Side-chain changes in a minibinder against a CarD family regulator

The target is a CarD family transcriptional regulator from Bacillota.

Target sequence: MFSVGDLVVHPMHGAGVIDAIVQEKVAGSTQDYYVFKMPVGGLLLKIPTANSQTIGVRSVIQRPEAEALIAAIPSLAVEESSNWNKRYRENLLRMKSGDLYEVARVIKGLMFRERKRGLSNGERKMLHTARQILLSELVLAEDSGYEEVERRVEQAMLQTPEIQR

Starting minibinder sequence: GVEEQAAKVRAFVRRNGFSDALAEEIVRRMREAAEEFGAEPVMRPISDTVARVFFALPEYTAILRFDLSPYERVN

All structures and all shifts in binding described here come from computation, not from measurement.

The first variant makes the change A62R in the binder's third strand, where Ala62 only grazes the target's Leu43, Leu44 and Leu45. Predicted binding is greatly reduced relative to the starting design, which remains the running best. The variant has no reliable placement on the target, probably because a long, charged arginine cannot fit where a methyl group sat beside three leucines.

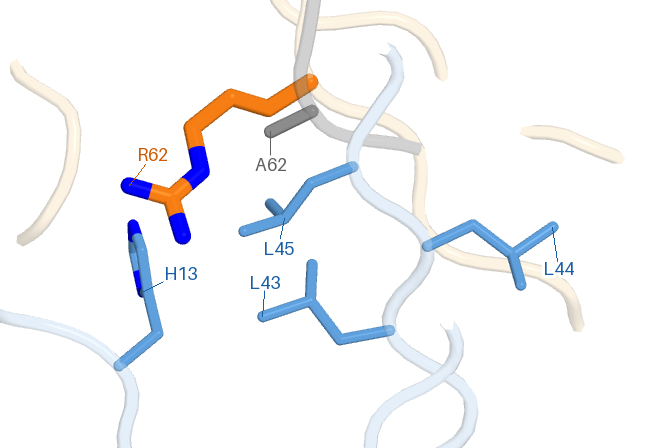
A62R is overlaid on the earlier pose, with the old side chain in gray, the new one in orange, and target His13, Leu43, Leu44 and Leu45 in blue. The close-ups each come from a single predicted structure, whose polar contacts are dashed; the description keeps to bonds found in a majority of the models.

I63L alters the neighboring binder residue, Ile63, which forms a backbone hydrogen bond with target Leu44 and rests against it. This variant ranks far lower, and its bound arrangement is uncertain. Leucine matches isoleucine in size but branches farther from the backbone, so shape or strand preference may matter here.

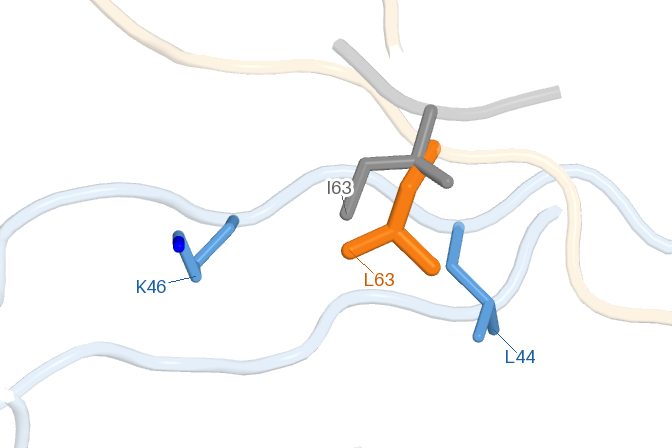
I63L is shown with target Leu44 and Lys46.

Y71E replaces a binder loop tyrosine that has no lasting contact with the target. Predicted binding is essentially unchanged, and the change is not kept. Glu71 makes no lasting contact either, which likely explains the tolerance, although binder Arg65 now leans on target Leu44.

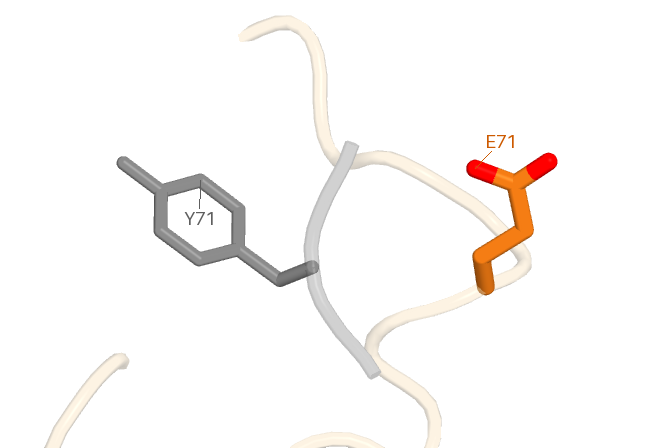
Y71E is shown with the old binder laid onto the new pose and no target residue close enough to draw.

In the binder's second helix, E36Q removes the charge of Glu36, another residue without a consistent target partner. The change is predicted to be tolerated but is not carried forward. Gln36 brushes target His13 and Gln132, while binder Ile63 loses its packing against target Leu44, with little net effect.

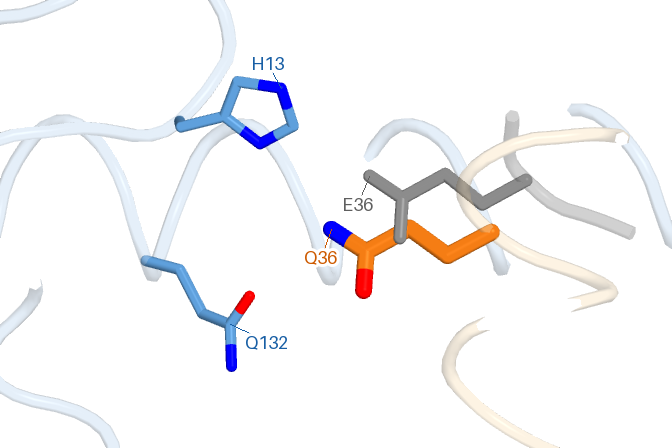
E36Q appears beside target His13 and Gln132.

E35D shortens Glu35, which reaches from the same helix to form a salt bridge with target Lys125. The variant ranks about level, and the starting design stays. Asp35 keeps the salt bridge, plausibly because the charge is preserved, and adds a backbone hydrogen bond to that lysine. The packing of binder Ile63 on target Leu44 again drops out.

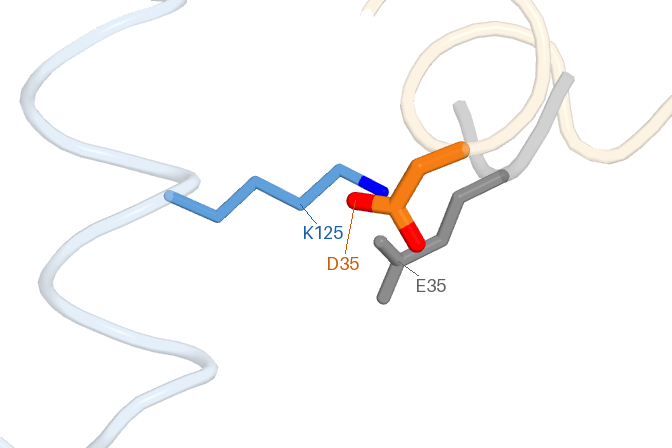
E35D is drawn with target Lys125.

The next variant pairs E35L with L64M. In the running best, Glu35 pairs with target Lys125, and Leu64 in the third strand lies against target Leu43. The result is expected to be a much weaker binder, and no dependable complex emerges. Losing the charge pair or reshaping the hydrophobic contact could each be responsible.

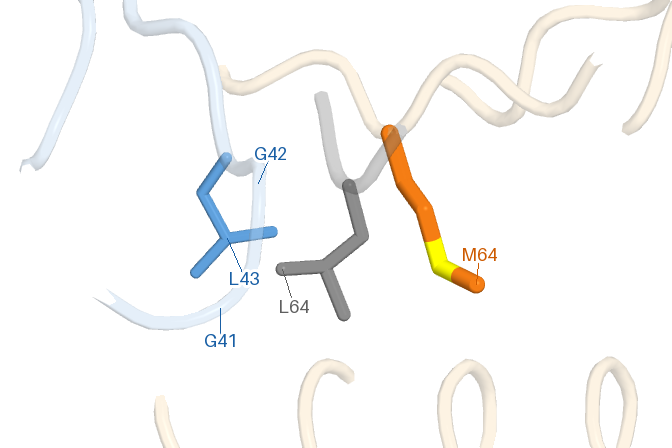
L64M is shown near target Gly41, Gly42 and Leu43.

I63V trims one carbon from the binder isoleucine that pairs with target Leu44. Predicted binding is sharply reduced, with no clear docking position. Valine keeps the branch next to the backbone, so that feature alone appears insufficient.

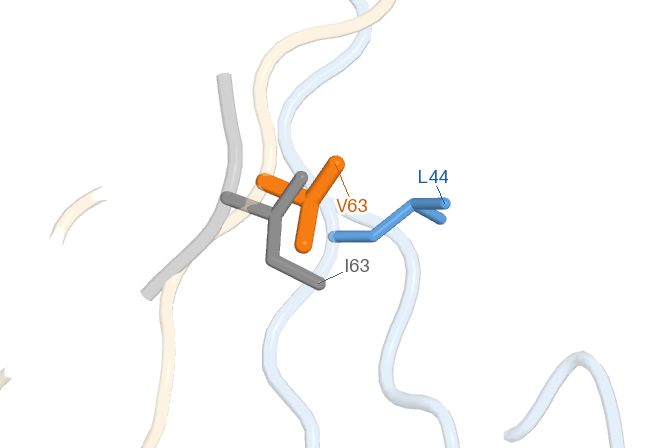
I63V is drawn beside target Leu44.

E35A and F37Y come together in the second helix, altering the salt bridge to target Lys125 and the ring that rests on target His13 and Leu43. The variant ranks lower. Its placement is unresolved, so contacts offer no explanation, and neither change can be blamed individually.

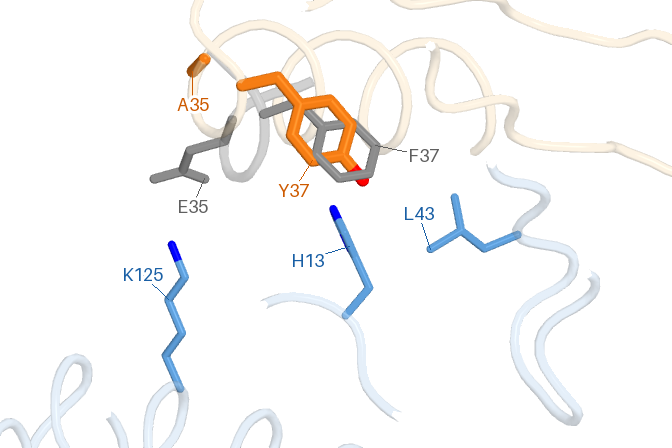
F37Y and E35A appear with target His13, Leu43 and Lys125.

I63F puts an aromatic ring in place of the binder isoleucine opposite target Leu44. This is predicted to be severely damaging, and the binder finds no convincing position. Smaller, equal and larger hydrophobic side chains have all fared badly, suggesting a need for isoleucine's particular shape. Since other variants lose its packing on the target at little cost, that shape may also serve the binder's own strand.

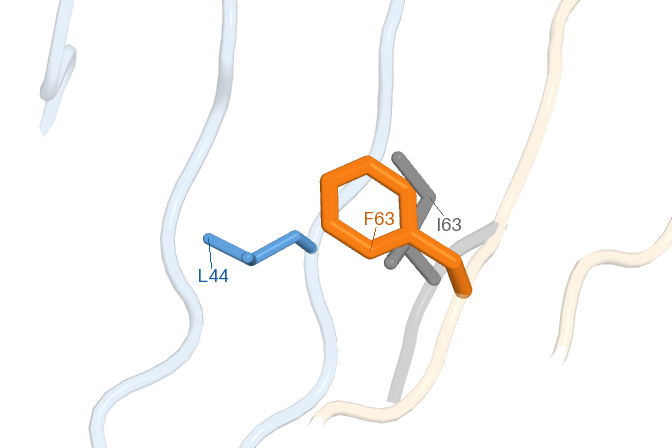
I63F is shown next to target Leu44.

Farther along the third strand, R65H replaces an arginine whose backbone hydrogen-bonds to that of target Gly42. Predicted binding is improved, and this variant becomes the running best. His65 retains the backbone bond and also packs against target Leu44. A compact, mostly neutral ring may suit that hydrophobic neighbor better than a flexible, charged chain.

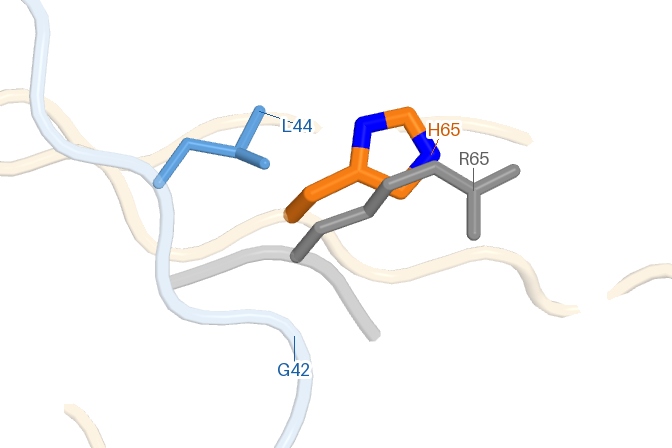
R65H is drawn with target Gly42 and Leu44.

With His65 in place, E59L changes a binder loop glutamate that lies against target Ile55. The variant ranks far below the running best and yields no trustworthy bound structure. Leucine beside isoleucine is chemically reasonable, and the contacts do not explain the result.

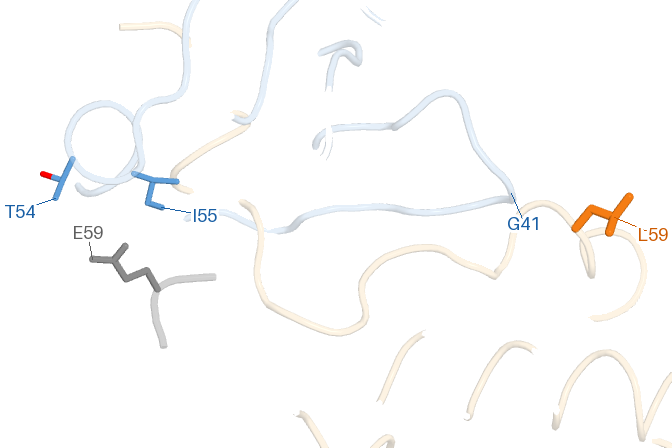
E59L is overlaid on the earlier pose with target Gly41, Thr54 and Ile55.

A56P introduces proline into the binder's second strand, where Ala56 makes no regular target contact. Predicted binding stays about the same, so the running best keeps alanine. Pro56 gains no contact, and the fold seems able to accommodate its restricted backbone.

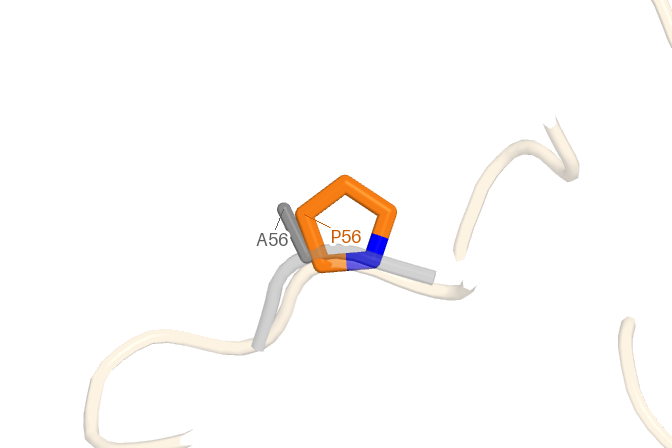
A56P is shown with no target residue near enough to draw.

T61F enlarges Thr61, a third-strand residue that bonds backbone to backbone with target Lys46 and packs against it. The change is predicted to be tolerated, though it is not adopted. Phe61 preserves both interactions, suggesting that the backbone matters more here than the side chain.

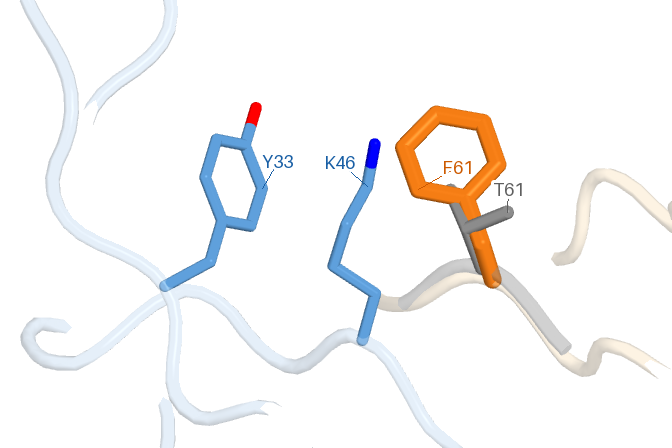
T61F appears with target Tyr33 and Lys46.

Another variant combines E25R, at a second-helix position without steady target contact, and E59L, at the loop position touching target Ile55. It is expected to be a far weaker binder. No binding mode is well defined. Because E59L alone behaves similarly, this says little about Arg25 except that it offers no rescue.

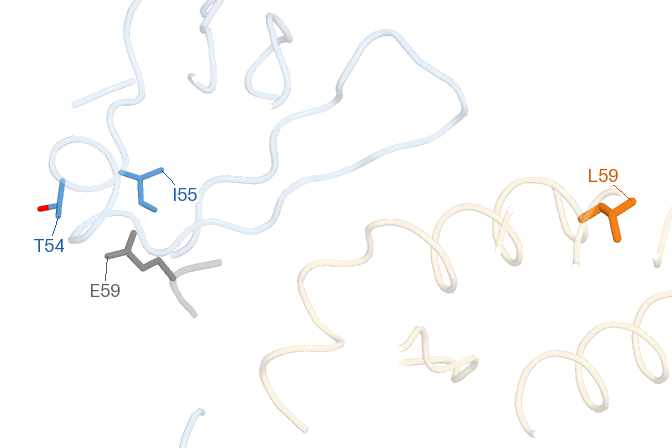
E59L is laid onto the earlier pose beside target Thr54 and Ile55.

F37Y on its own adds a hydroxyl to binder Phe37, which in the running best rests on target His13. The change is predicted to be advantageous and joins R65H in the running best. Tyr37 keeps the contact, while binder His65 loses its packing on target Leu44. A more polar ring may suit the histidine, but no new contact accounts for the gain. The earlier loss with E35A and F37Y may therefore reflect Ala35 or the absence of His65.

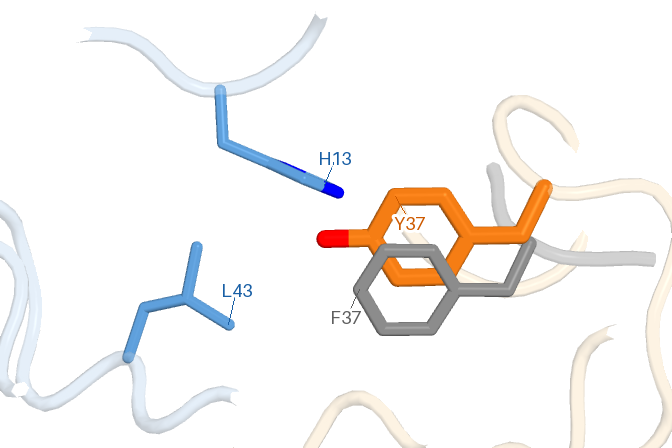
F37Y is shown with target His13 and Leu43.

A33G removes the methyl group of Ala33, a second-helix residue with no persistent target contact. Predicted binding is reduced, and alanine stays. Gly33 makes no contact of its own, but binder Leu64 stops packing against target Leu43. Glycine tends to destabilize helices, so it may loosen the structure supporting the interface.

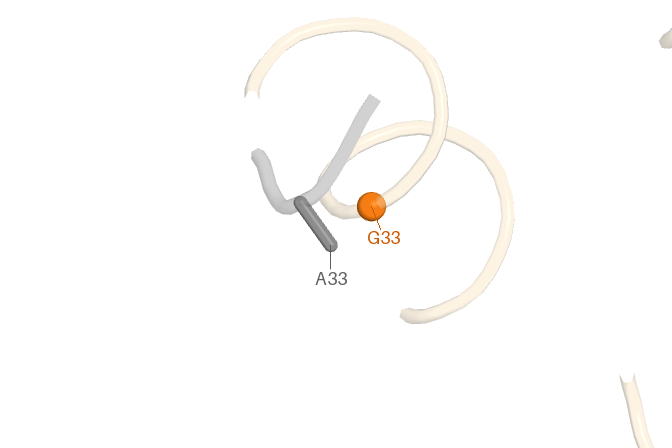
A33G is drawn without target residues, as none lies close enough.

A56P and E59L are now made together, at the second-strand alanine that lacks a target partner and the loop glutamate that meets target Ile55. The variant ranks higher, and both changes enter the running best. Pro56 still has no steady contact, while Leu59 packs against target Ile55 and makes a backbone hydrogen bond to target Asn51. Proline may position the loop so that leucine can use this hydrophobic surface. However, the earlier E59L variants also lacked Tyr37, so the reversal cannot be credited to proline alone.

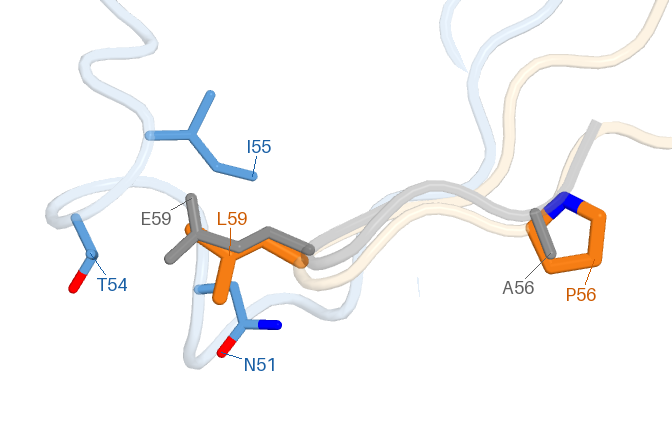
E59L and A56P appear with target Asn51, Thr54 and Ile55.

I63R places a charge at the binder strand position that pairs with and leans on target Leu44. Predicted binding is greatly reduced, and no reliable complex forms in the model. Arginine has neither the shape nor the hydrophobic character of isoleucine, consistent with a narrow requirement here.

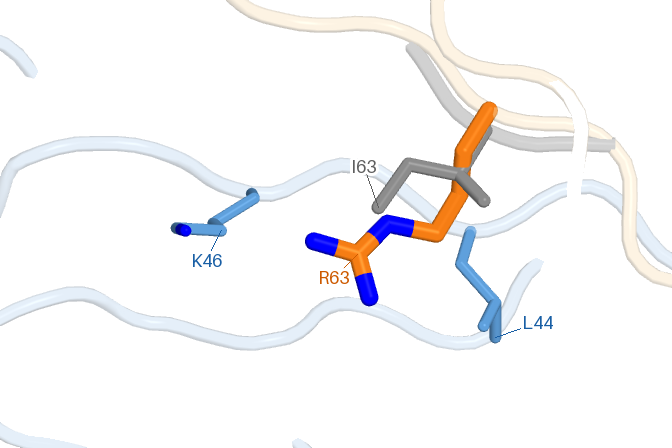
I63R is overlaid on the earlier pose with target Leu44 and Lys46.

R52S and Y60T shorten two binder side chains. Arg52 in the second strand only skims target Leu44, whereas Tyr60 in the third nestles among target His10, His13, Leu45, Ile47 and Ile55 and hydrogen-bonds to His13. The pair is predicted to be highly damaging and is dropped. The bound position is uncertain. Loss of the tyrosine's broad contact is the likelier cause, although neither change is tested alone.

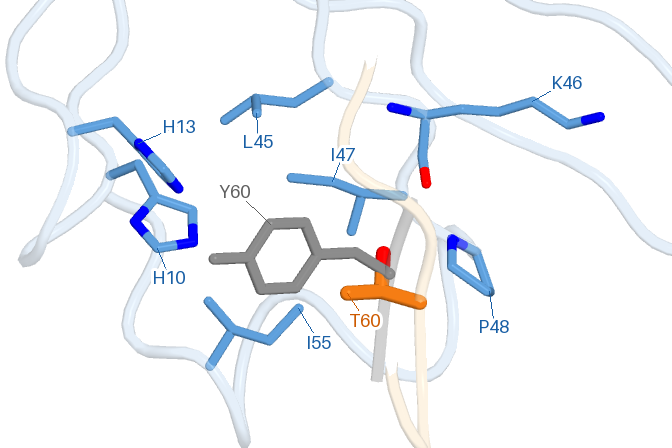
Y60T is laid onto the earlier pose with target His10, His13, Leu45, Lys46, Ile47, Pro48 and Ile55.

The best design overall carries F37Y, A56P, E59L and R65H. It ranks far higher than the starting design, and its interface is predicted with confidence.

Final sequence: GVEEQAAKVRAFVRRNGFSDALAEEIVRRMREAAEEYGAEPVMRPISDTVARVFFPLPLYTAILHFDLSPYERVN

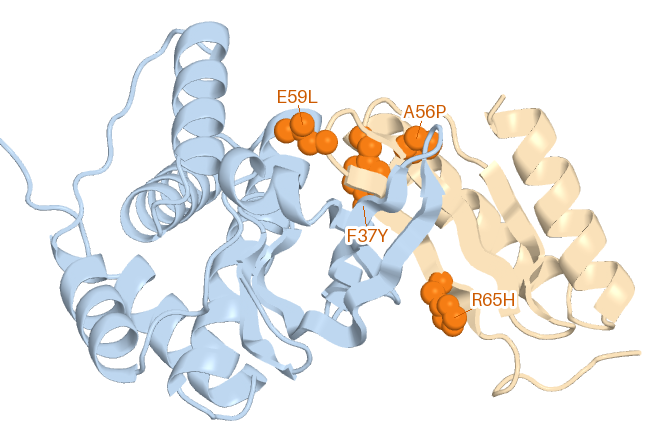
The whole final complex is shown with the target in pale blue, the binder in pale orange, and side chains that differ from the start as orange spheres.

Against this target, the predictions favor a binder strand that pairs with the target's backbone, joining binder Thr61, Ile63 and His65 to target Lys46, Leu44 and Gly42, respectively. Along that strand, position 61 accepts threonine or phenylalanine, 62 prefers small alanine to arginine, 63 prefers isoleucine to every alternative tried, and 65 prefers histidine to arginine. Binder Leu64 supplies a hydrophobic contact with target Leu43.

Around the strand, the favored design sets Tyr60 among the target's histidines and hydrophobic residues, rests Tyr37 on target His13, and uses Arg29 to hydrogen-bond to the backbone of target Gly41. Leu59 against target Ile55 is favored only in the design that also has Pro56 and Tyr37. The predictions argue against replacing Ile63, crowding position 62 or putting glycine at helix position 33. They also suggest caution about shrinking Tyr60 or removing the negative charge at binder position 35, though that evidence comes only from paired changes.